A tryptophan lies among tyrosine and phenylalanine rings on the strands of a cold-shock protein from Thermoflexus sp., with lysines in the neighbouring loops. This patch is the target site, and the binder is a nanobody, numbered sequentially along its chain. All structures and outcomes here are computed, and none has been tested in the laboratory.

The target sequence, possibly one domain of the protein: MCPRCRAEAAKPKRKLEPGRTYEGRVKWFNPEKGYGFIRCEDGTEIFFHRTAILRPGLALEADQPVTFEVELTPKGPQAVRVTPIPTSTSPVSESERSAG

The starting nanobody: QVQLQESGGGLVQAGGSLRLSCAVSGSVLSMYALDWYRQAPGKQRELVASLLFNLPPEYADSVKGRFTITRDNAKNTVYLQMNSLKPEDTAVYYCHADIELRYEPGSYYQYWGQGTQVTVSS

A model of the two together, with the target as the first chain:
């Protein structure tokens, strides 16, 4: 039996807590309705509204790296102070998260 | 495939009530944004009510206090309770949703229903 195989399969997901800064990538953002989700490396996902984006009017694209903080609400955690992490990359990357 | 089907429309006298339903069927993983729109003859389609994830519902000013949007996650159904109806509420009502598909996690798609007629007589 391979102990390392079991340990790797059991990695815990991190709880998102207020007062800390986290990193993730935009899962998708619907600019017409002004909301989206951020996905962290451990698979955790968190909702954000466009008013949580630190720069007004900034549209976030799918897969954009961001930092964020957490606010707990009665219906669960929300991301606040969502801030794009600058990339030095070409404009090649883009994704399609809306169809229909 | 996903389909949105509205029901509950019809003819009603001013002051009356109707409840519209929008049943969402197919390979639905999650419904994230649920809206009702309406379109009167010769006018542009307008947003009536919006239920965006876990945020409080929002309404057009013309229907505030009279209309209520709710959802039933167990039935994948969204409702529009319409009270104190007026002739100017006469329109085709459409539901619209942002849906994540069971077989394509990580993306969302937008779907429209076919519409249901609401006619309010004076």
């Amino acid at each position: 039996m391979c102990p390392r195989c079991r340990a790797e399969a059991a990695k815990p997901k991190r709880k998102l807590e207020p007062g800390r800064t986290y990193e993730g990538r935009v899962k998708w953002f619907n600019p017409e309705k002004g909301y989206g989700f951020i996905r962290c490396e451990d698979g955790t996902e968190i909702f954000f509204h466009r008013t949580a984006i630190l720069r007004p009017g900034l549209a976030l694209e799918a897969d954009q790296p961001v930092t964020f903080e957490v606010e707990l609400t009665p219906k669960g955690p929300q991301a606040v102070r969502v801030t794009p992490i600058p990339t030095s990359t070409s404009p090649v990357s883009e994704s399609e998260r809306s169809a229909g | 495939q996903v389909q949105l089907q509205e029901s509950g429309g019809g003819l009603v006298q001013a002051g009356g009530s109707l409840r519209l339903s929008c049943a969402v069927s197919g390979s639905v993983l999650s419904m994230y944004a649920l809206d009702w729109y309406r379109q009167a003859p010769g006018k542009q389609r307008e947003l009536v009510a919006s239920l965006l994830f876990n945020l409080p519902p929002e309404y057009a000013d013309s229907v505030k206090g009279r209309f209520t949007i709710t959802r039933d996650n167990a039935k994948n159904t969204v409702y529009l309770q319409m009270n104190s109806l007026k002739p100017e509420d006469t329109a085709v009502y459409y539901c619209h949703a942002d849906i994540e598909l069971r077989y394509e996690p990580g993306s969302y798609y937008q779907y429209w229903g076919q519409g249901t007629q609401v006619t309010v007589s004076s």

In the starting model, the binder's CDR1 and CDR2 loops cover the target's Trp28, Tyr35, Phe37 and Phe47, while CDR3 reaches Lys27, Trp28, Asn30, Lys33 and Tyr35. Each mutant is built from and compared with the template, meaning the best design so far. Substitutions are always in the binder.

The first mutant has glutamine in place of Tyr32 in CDR1 and glutamine in place of Gly106 in CDR3, and it is predicted to bind more tightly. Gln32 rests against the target's Trp28, Tyr35 and Phe37, as the tyrosine did, while position 106 still only grazes the target. Elsewhere, the binder's Glu100 gains packing and a hydrogen bond with target Trp28, and its Pro105 backbone bonds to target Lys27, although its Leu55 leaves target His49. CDR3 may be better seated, but neither substitution can be credited alone. This mutant becomes the template.

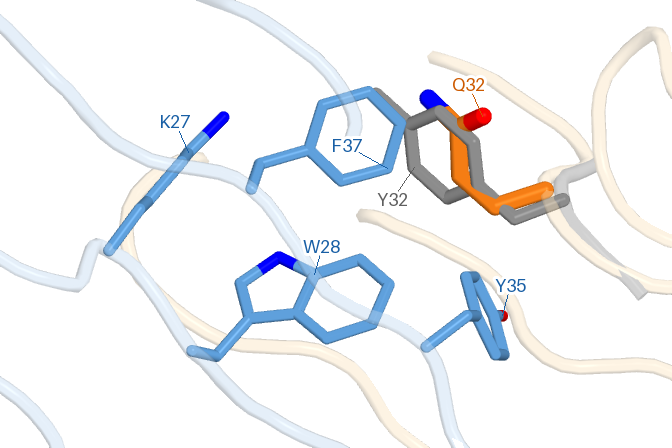
Glutamine in place of Tyr32, with the old side chain gray, the new one orange, and target residues Lys27, Trp28, Tyr35 and Phe37 blue. These views use one predicted model apiece and draw its polar contacts as dashes; a bond that most other predictions lack is treated as absent in the text.

With glycine in place of Gln106 and asparagine in place of Gln110, both in CDR3, predicted binding is greatly reduced. No reliable pose emerges, so there are no new contacts to inspect. Both glutamines sit at the fringe of the interface, and their faint contacts do not explain so large a loss.

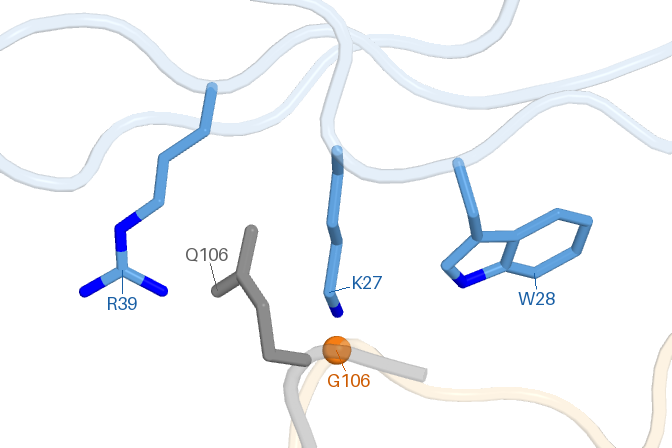
Glycine in place of Gln106, near the target's Lys27, Trp28 and Arg39.

Isoleucine in place of Phe53, in CDR2, leaves predicted binding essentially unchanged. The phenylalanine lies against the target's Phe37 and Phe47, whereas isoleucine reaches only Phe47. The binder's Asn54 also trades its packing on target Lys75 for packing on Phe47 and a backbone hydrogen bond to Gln78, which may compensate. A ring seems optional here, but with nothing gained the template keeps Phe53.

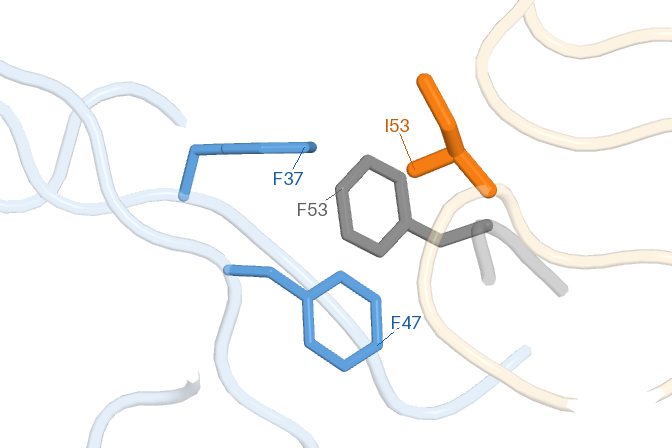
Isoleucine in place of Phe53, beside the target's Phe37 and Phe47.

A mutant with leucine in place of Tyr108, in CDR3, is predicted to bind much more weakly. The tyrosine packs against the target's Trp28 and Asn30, and without it the binder has no dependable placement. Leucine is hydrophobic but shorter, with no flat face or hydroxyl, so greasiness alone appears insufficient here.

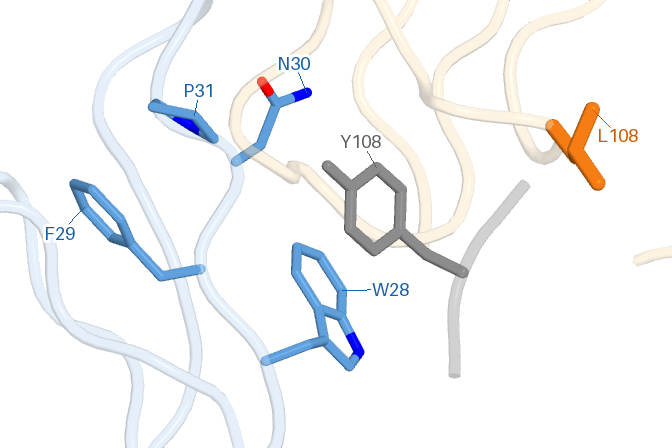
Leucine in place of Tyr108, with target residues Trp28 through Pro31.

Phenylalanine in place of Gln32, together with valine in place of Asp98 in CDR3, sharply reduces predicted binding. The complex is too uncertain to interpret. In the template, Asp98 forms a salt bridge with the target's Lys33 and hydrogen bonds with its Asn30 and Tyr35, none of which a valine side chain can make. That is a plausible cause, though the phenylalanine may contribute.

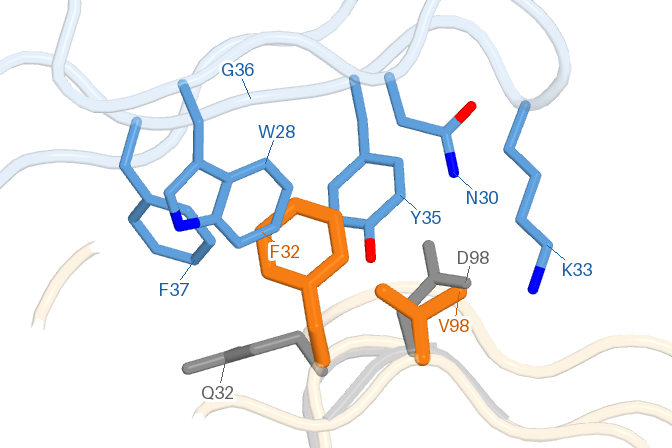
Valine in place of Asp98 and phenylalanine in place of Gln32, among the target's Trp28, Asn30, Lys33, Tyr35 and Phe37.

Predicted binding falls steeply with aspartate in place of Leu52 in CDR2 and glutamate in place of Asp98. The binder adopts a different pose. Where Leu52 packed on the target's Lys33 and Tyr35, Asp52 makes a salt bridge to the first and a hydrogen bond to the second. Glu98 keeps a bond to target Tyr35 and touches Trp28, but loses Asn30 and Lys33. A new salt bridge need not help when the arrangement around it is lost.

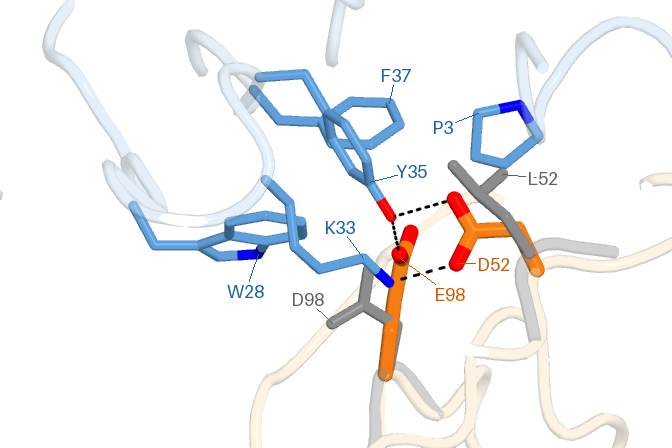
Glutamate in place of Asp98 and aspartate in place of Leu52, with the target's Trp28, Lys33, Tyr35 and Phe37.

With serine in place of Ala33, in CDR1, the nanobody is predicted to bind more tightly. Alanine simply packs against the target's Lys33 and Tyr35. Serine keeps the tyrosine contact and forms a hydrogen bond with the lysine, probably helping because its hydroxyl supplies a polar partner with very little extra bulk. Ser33 is carried forward in the new template.

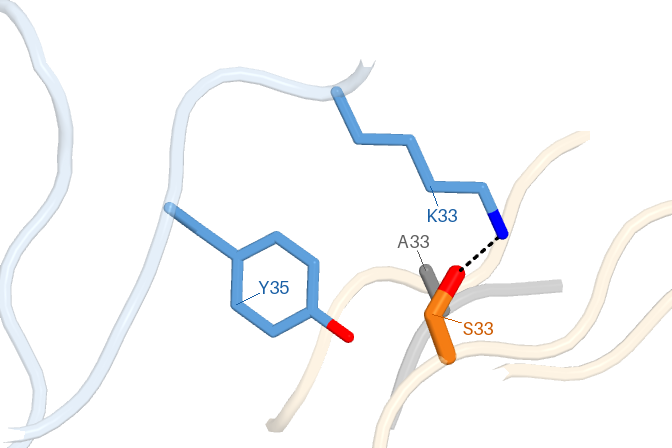
Serine in place of Ala33, next to the target's Lys33 and Tyr35.

The next mutant carries tyrosine in place of Gln32 and aspartate in place of Ser33, and its predicted binding is much reduced. No convincing pose is found. Aspartate might seem a natural partner for the target's Lys33, but the binder's Asp35 and Asp98 already pair with that lysine, and another carboxylate could crowd or repel them. Tyr32 was accommodated in the starting design, which casts suspicion on the aspartate without proving the case.

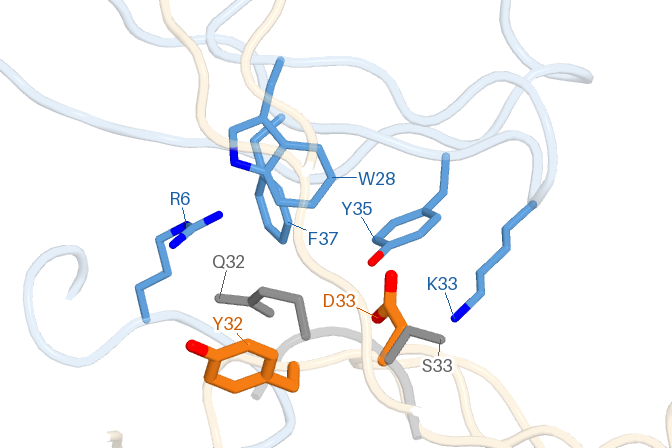
Tyrosine in place of Gln32 and aspartate in place of Ser33, near the target's Trp28, Lys33, Tyr35 and Phe37.

Tyrosine in place of Asp35 at the end of CDR1, paired with glutamate in place of Asn54 in CDR2, gives far weaker predicted binding. The mutant has no trustworthy pose. Tyrosine cannot reproduce the aspartate's salt bridge to target Lys33. Asn54, meanwhile, hydrogen bonds with target Lys75 through backbone atoms, a close fit that a longer, charged side chain might disturb. Either change could be responsible.

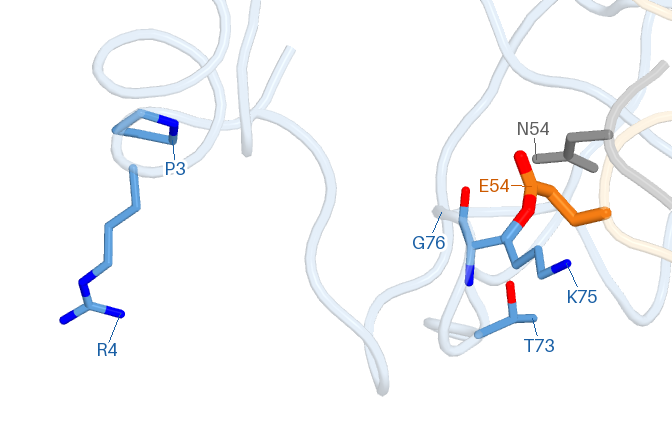
Glutamate in place of Asn54, near the target's Thr73, Lys75 and Gly76.

Given lysine in place of Leu52 and aspartate in place of Tyr108, the binder is predicted to bind far more weakly. Its position on the target becomes uncertain. Leu52 normally lies against the target's Lys33, Tyr35 and Phe47, and Tyr108 against its Trp28 and Asn30. Both substitutions put a charge where an uncharged side chain packs on rings, and Lys52 would also sit near a like charge.

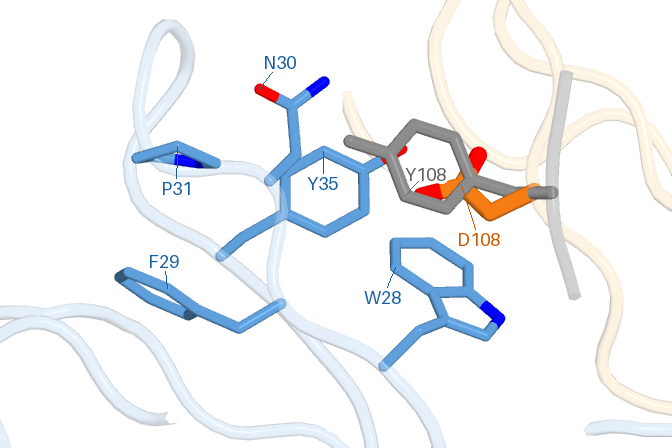
Aspartate in place of Tyr108, with the target's Trp28, Asn30 and Tyr35 among the residues drawn.

Predicted binding is also greatly reduced by arginine in place of Ser33 with lysine in place of Gln110. No credible complex results. The serine bonds to the target's Lys33, so arginine would bring bulk and positive charge right up to that lysine. Gln110 only brushes the target's Asn30 and Glu32, making the arginine the likelier culprit, though the two are not separated.

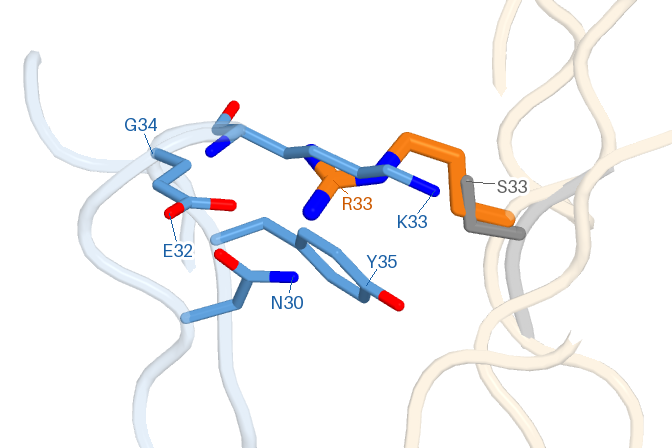
Arginine in place of Ser33, beside the target's Asn30, Glu32, Lys33 and Tyr35.

Histidine in place of Asn54, alone, makes predicted binding much weaker. The binder takes up another pose, with the histidine against target Thr73 and the asparagine's packing and hydrogen bonds at target Lys75 gone. Since the Glu54 mutant also fared poorly, a compact amide may suit this spot better than a larger side chain.

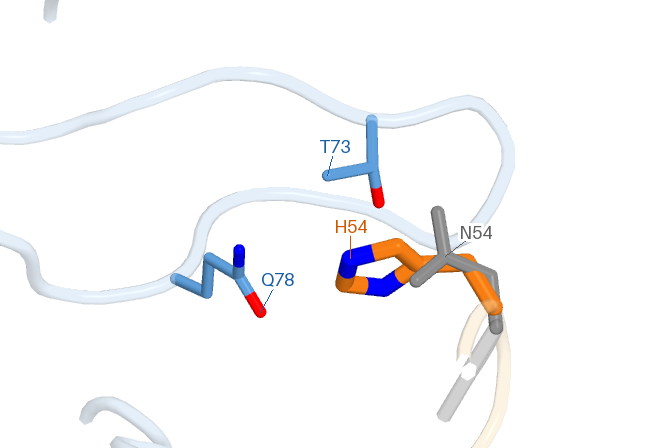
Histidine in place of Asn54, with the target's Thr73 and Gln78.

A CDR3 mutant with glutamine in place of Asp98 and aspartate in place of Glu100 is predicted to bind much more weakly. These conservative-looking changes leave no reliable pose. Glutamine removes the charge that pairs with target Lys33. Aspartate retains the charge at position 100, but may be too short to both bridge to target Lys27 and lie against Trp28 as the glutamate does.

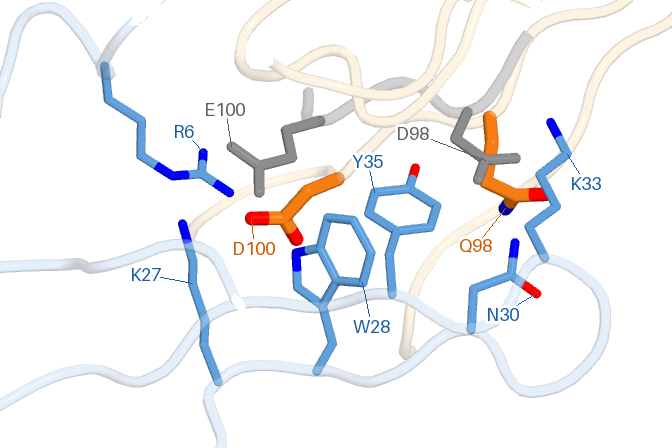
Glutamine in place of Asp98 and aspartate in place of Glu100, among the target's Lys27, Trp28, Asn30, Lys33 and Tyr35.

When the only change is leucine in place of Asp98, predicted binding again drops sharply. The binder cannot be placed with any assurance, so altering this position is enough by itself. Leucine resembles aspartate in shape, which suggests that what matters is the carboxylate's bonding to the target's Asn30, Lys33 and Tyr35.

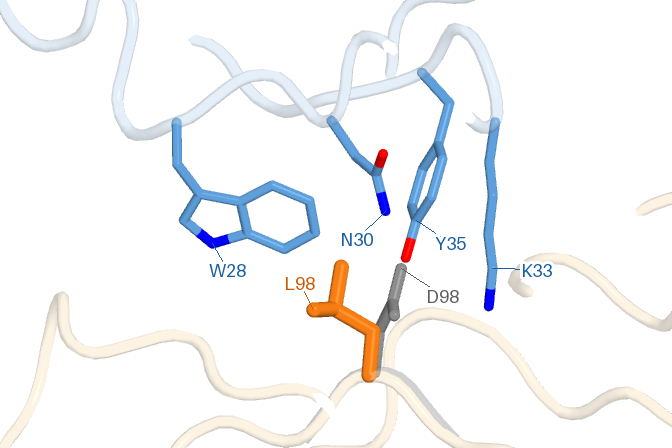
Leucine in place of Asp98, surrounded by the target's Trp28, Asn30, Lys33 and Tyr35.

With serine in place of Gln32, predicted binding is strongly reduced. Serine still touches the target's Trp28 and Tyr35 but falls short of Phe37, and the pose shifts. The binder's Asp35 and Tyr37 gain packing on target Lys33, and its Ser33 bonds to target Tyr35. However, binder Leu52 leaves target Phe47, and CDR3 loses the hydrogen bonds that Pro105 and Gln106 make in this template to target Lys27 and Arg39. Position 32 seems to need enough length to span the aromatic patch.

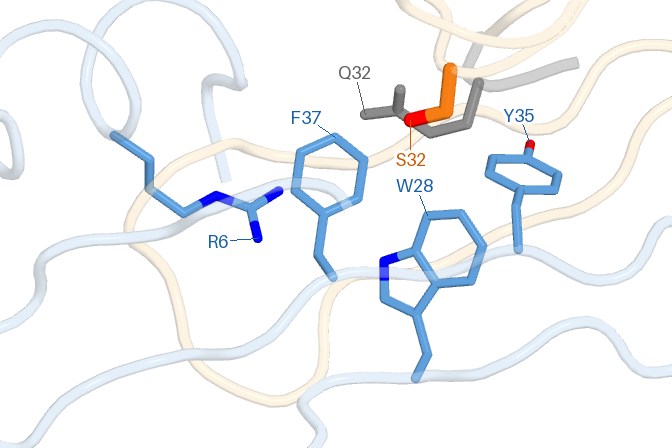
Serine in place of Gln32, facing the target's Trp28, Tyr35 and Phe37.

The mutant with phenylalanine in place of Leu55 in CDR2 and phenylalanine in place of Tyr108 is predicted to bind far more weakly. It docks differently. Phe55 adds target His49 to the leucine's contact with Phe47. Phe108 abandons the target's Trp28 and Asn30, packing on Phe37 and Glu45 and bonding through its backbone to Lys27 and Glu45. The missing hydroxyl could matter, but so could the added bulk at position 55.

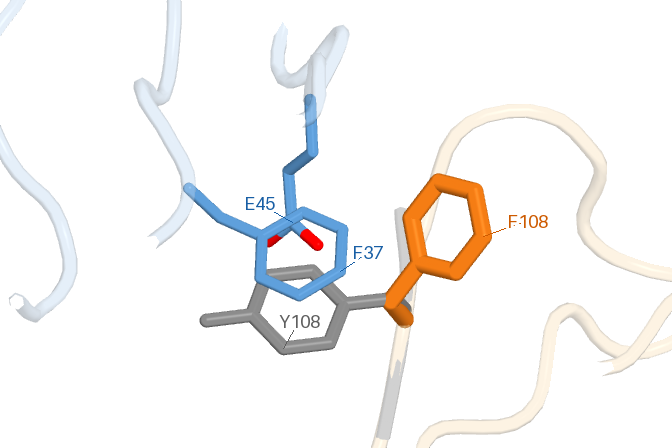
Phenylalanine in place of Tyr108, with the target's Phe37 and Glu45.

Arginine in place of Asp98 causes a large reduction in predicted binding. No well-defined pose remains. A long, positive side chain now stands where a short acid paired with target Lys33. Along with the valine, glutamate, glutamine and leucine mutants, this suggests that both the charge and the reach of aspartate count.

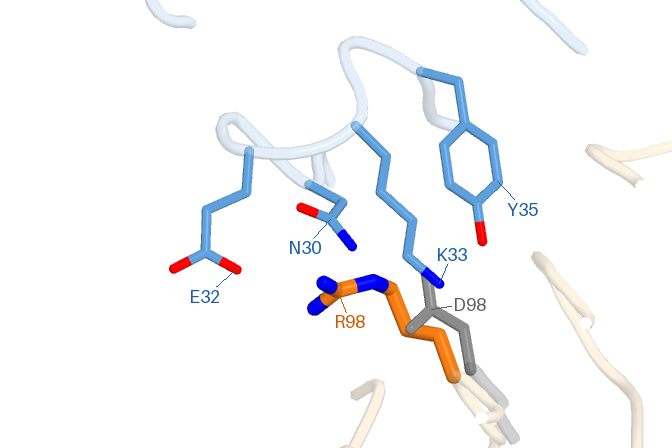
Arginine in place of Asp98, near the target's Asn30, Glu32, Lys33 and Tyr35.

With aspartate in place of Leu52 as the sole substitution, the nanobody is predicted to bind much more weakly. The leucine's packing on the target's Lys33, Tyr35 and Phe47 gives way to an uncertain complex. Mutants with either charge here have fared badly, so the position probably needs a nonpolar surface despite the nearby lysine.

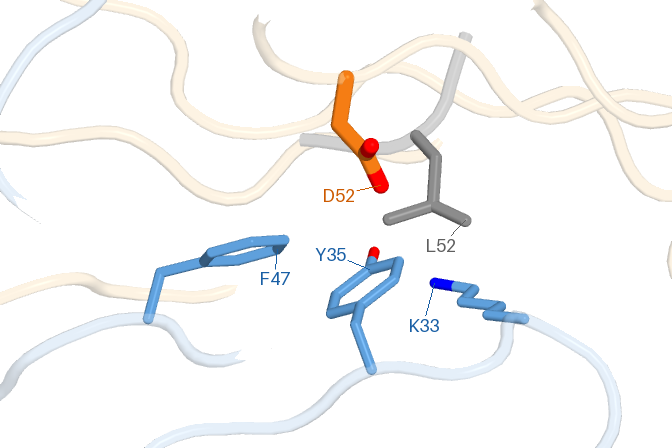
Aspartate in place of Leu52, beside the target's Lys33, Tyr35 and Phe47.

The best design overall carries glutamine in place of Tyr32, serine in place of Ala33 and glutamine in place of Gly106. It is predicted to bind much more tightly than the starting nanobody, although confidence in its modelled interface is only moderate.

Its sequence is: QVQLQESGGGLVQAGGSLRLSCAVSGSVLSMQSLDWYRQAPGKQRELVASLLFNLPPEYADSVKGRFTITRDNAKNTVYLQMNSLKPEDTAVYYCHADIELRYEPQSYYQYWGQGTQVTVSS

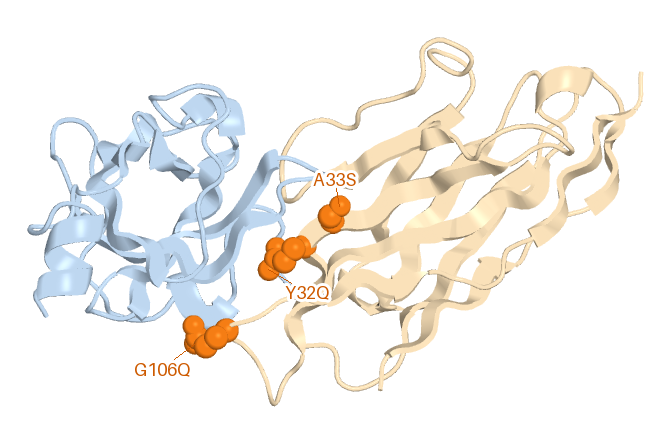
The whole final complex, with the target pale blue, the binder pale orange, and side chains that differ from the start as orange spheres.

For this target, the predictions favor a binder that surrounds the target's Lys33 with compact polar partners while covering the neighbouring rings. On the binder, that means aspartate at 98, a small hydroxyl-bearing serine at 33, and the retained Asp35 and His96, although Asp35 is never changed alone and His96 is never changed at all. The target's aromatic patch is best served by the binder's Gln32, a nonpolar leucine at 52 and tyrosine at 108, with phenylalanine or isoleucine equally acceptable at 53. At the edges, the favored design has Asn54 against target Lys75, Leu55 on target Phe47, and Glu100 reaching target Lys27 and Trp28, while Gln106 bonds to target Arg39.

The predictions argue against replacing the binder's Asp98, putting a charge at 52, shortening the side chain at 32, or enlarging those at 33 and 54. They also caution against exchanging the binder's Tyr108 for another hydrophobic residue, and against adding an acid simply because a target lysine is close by.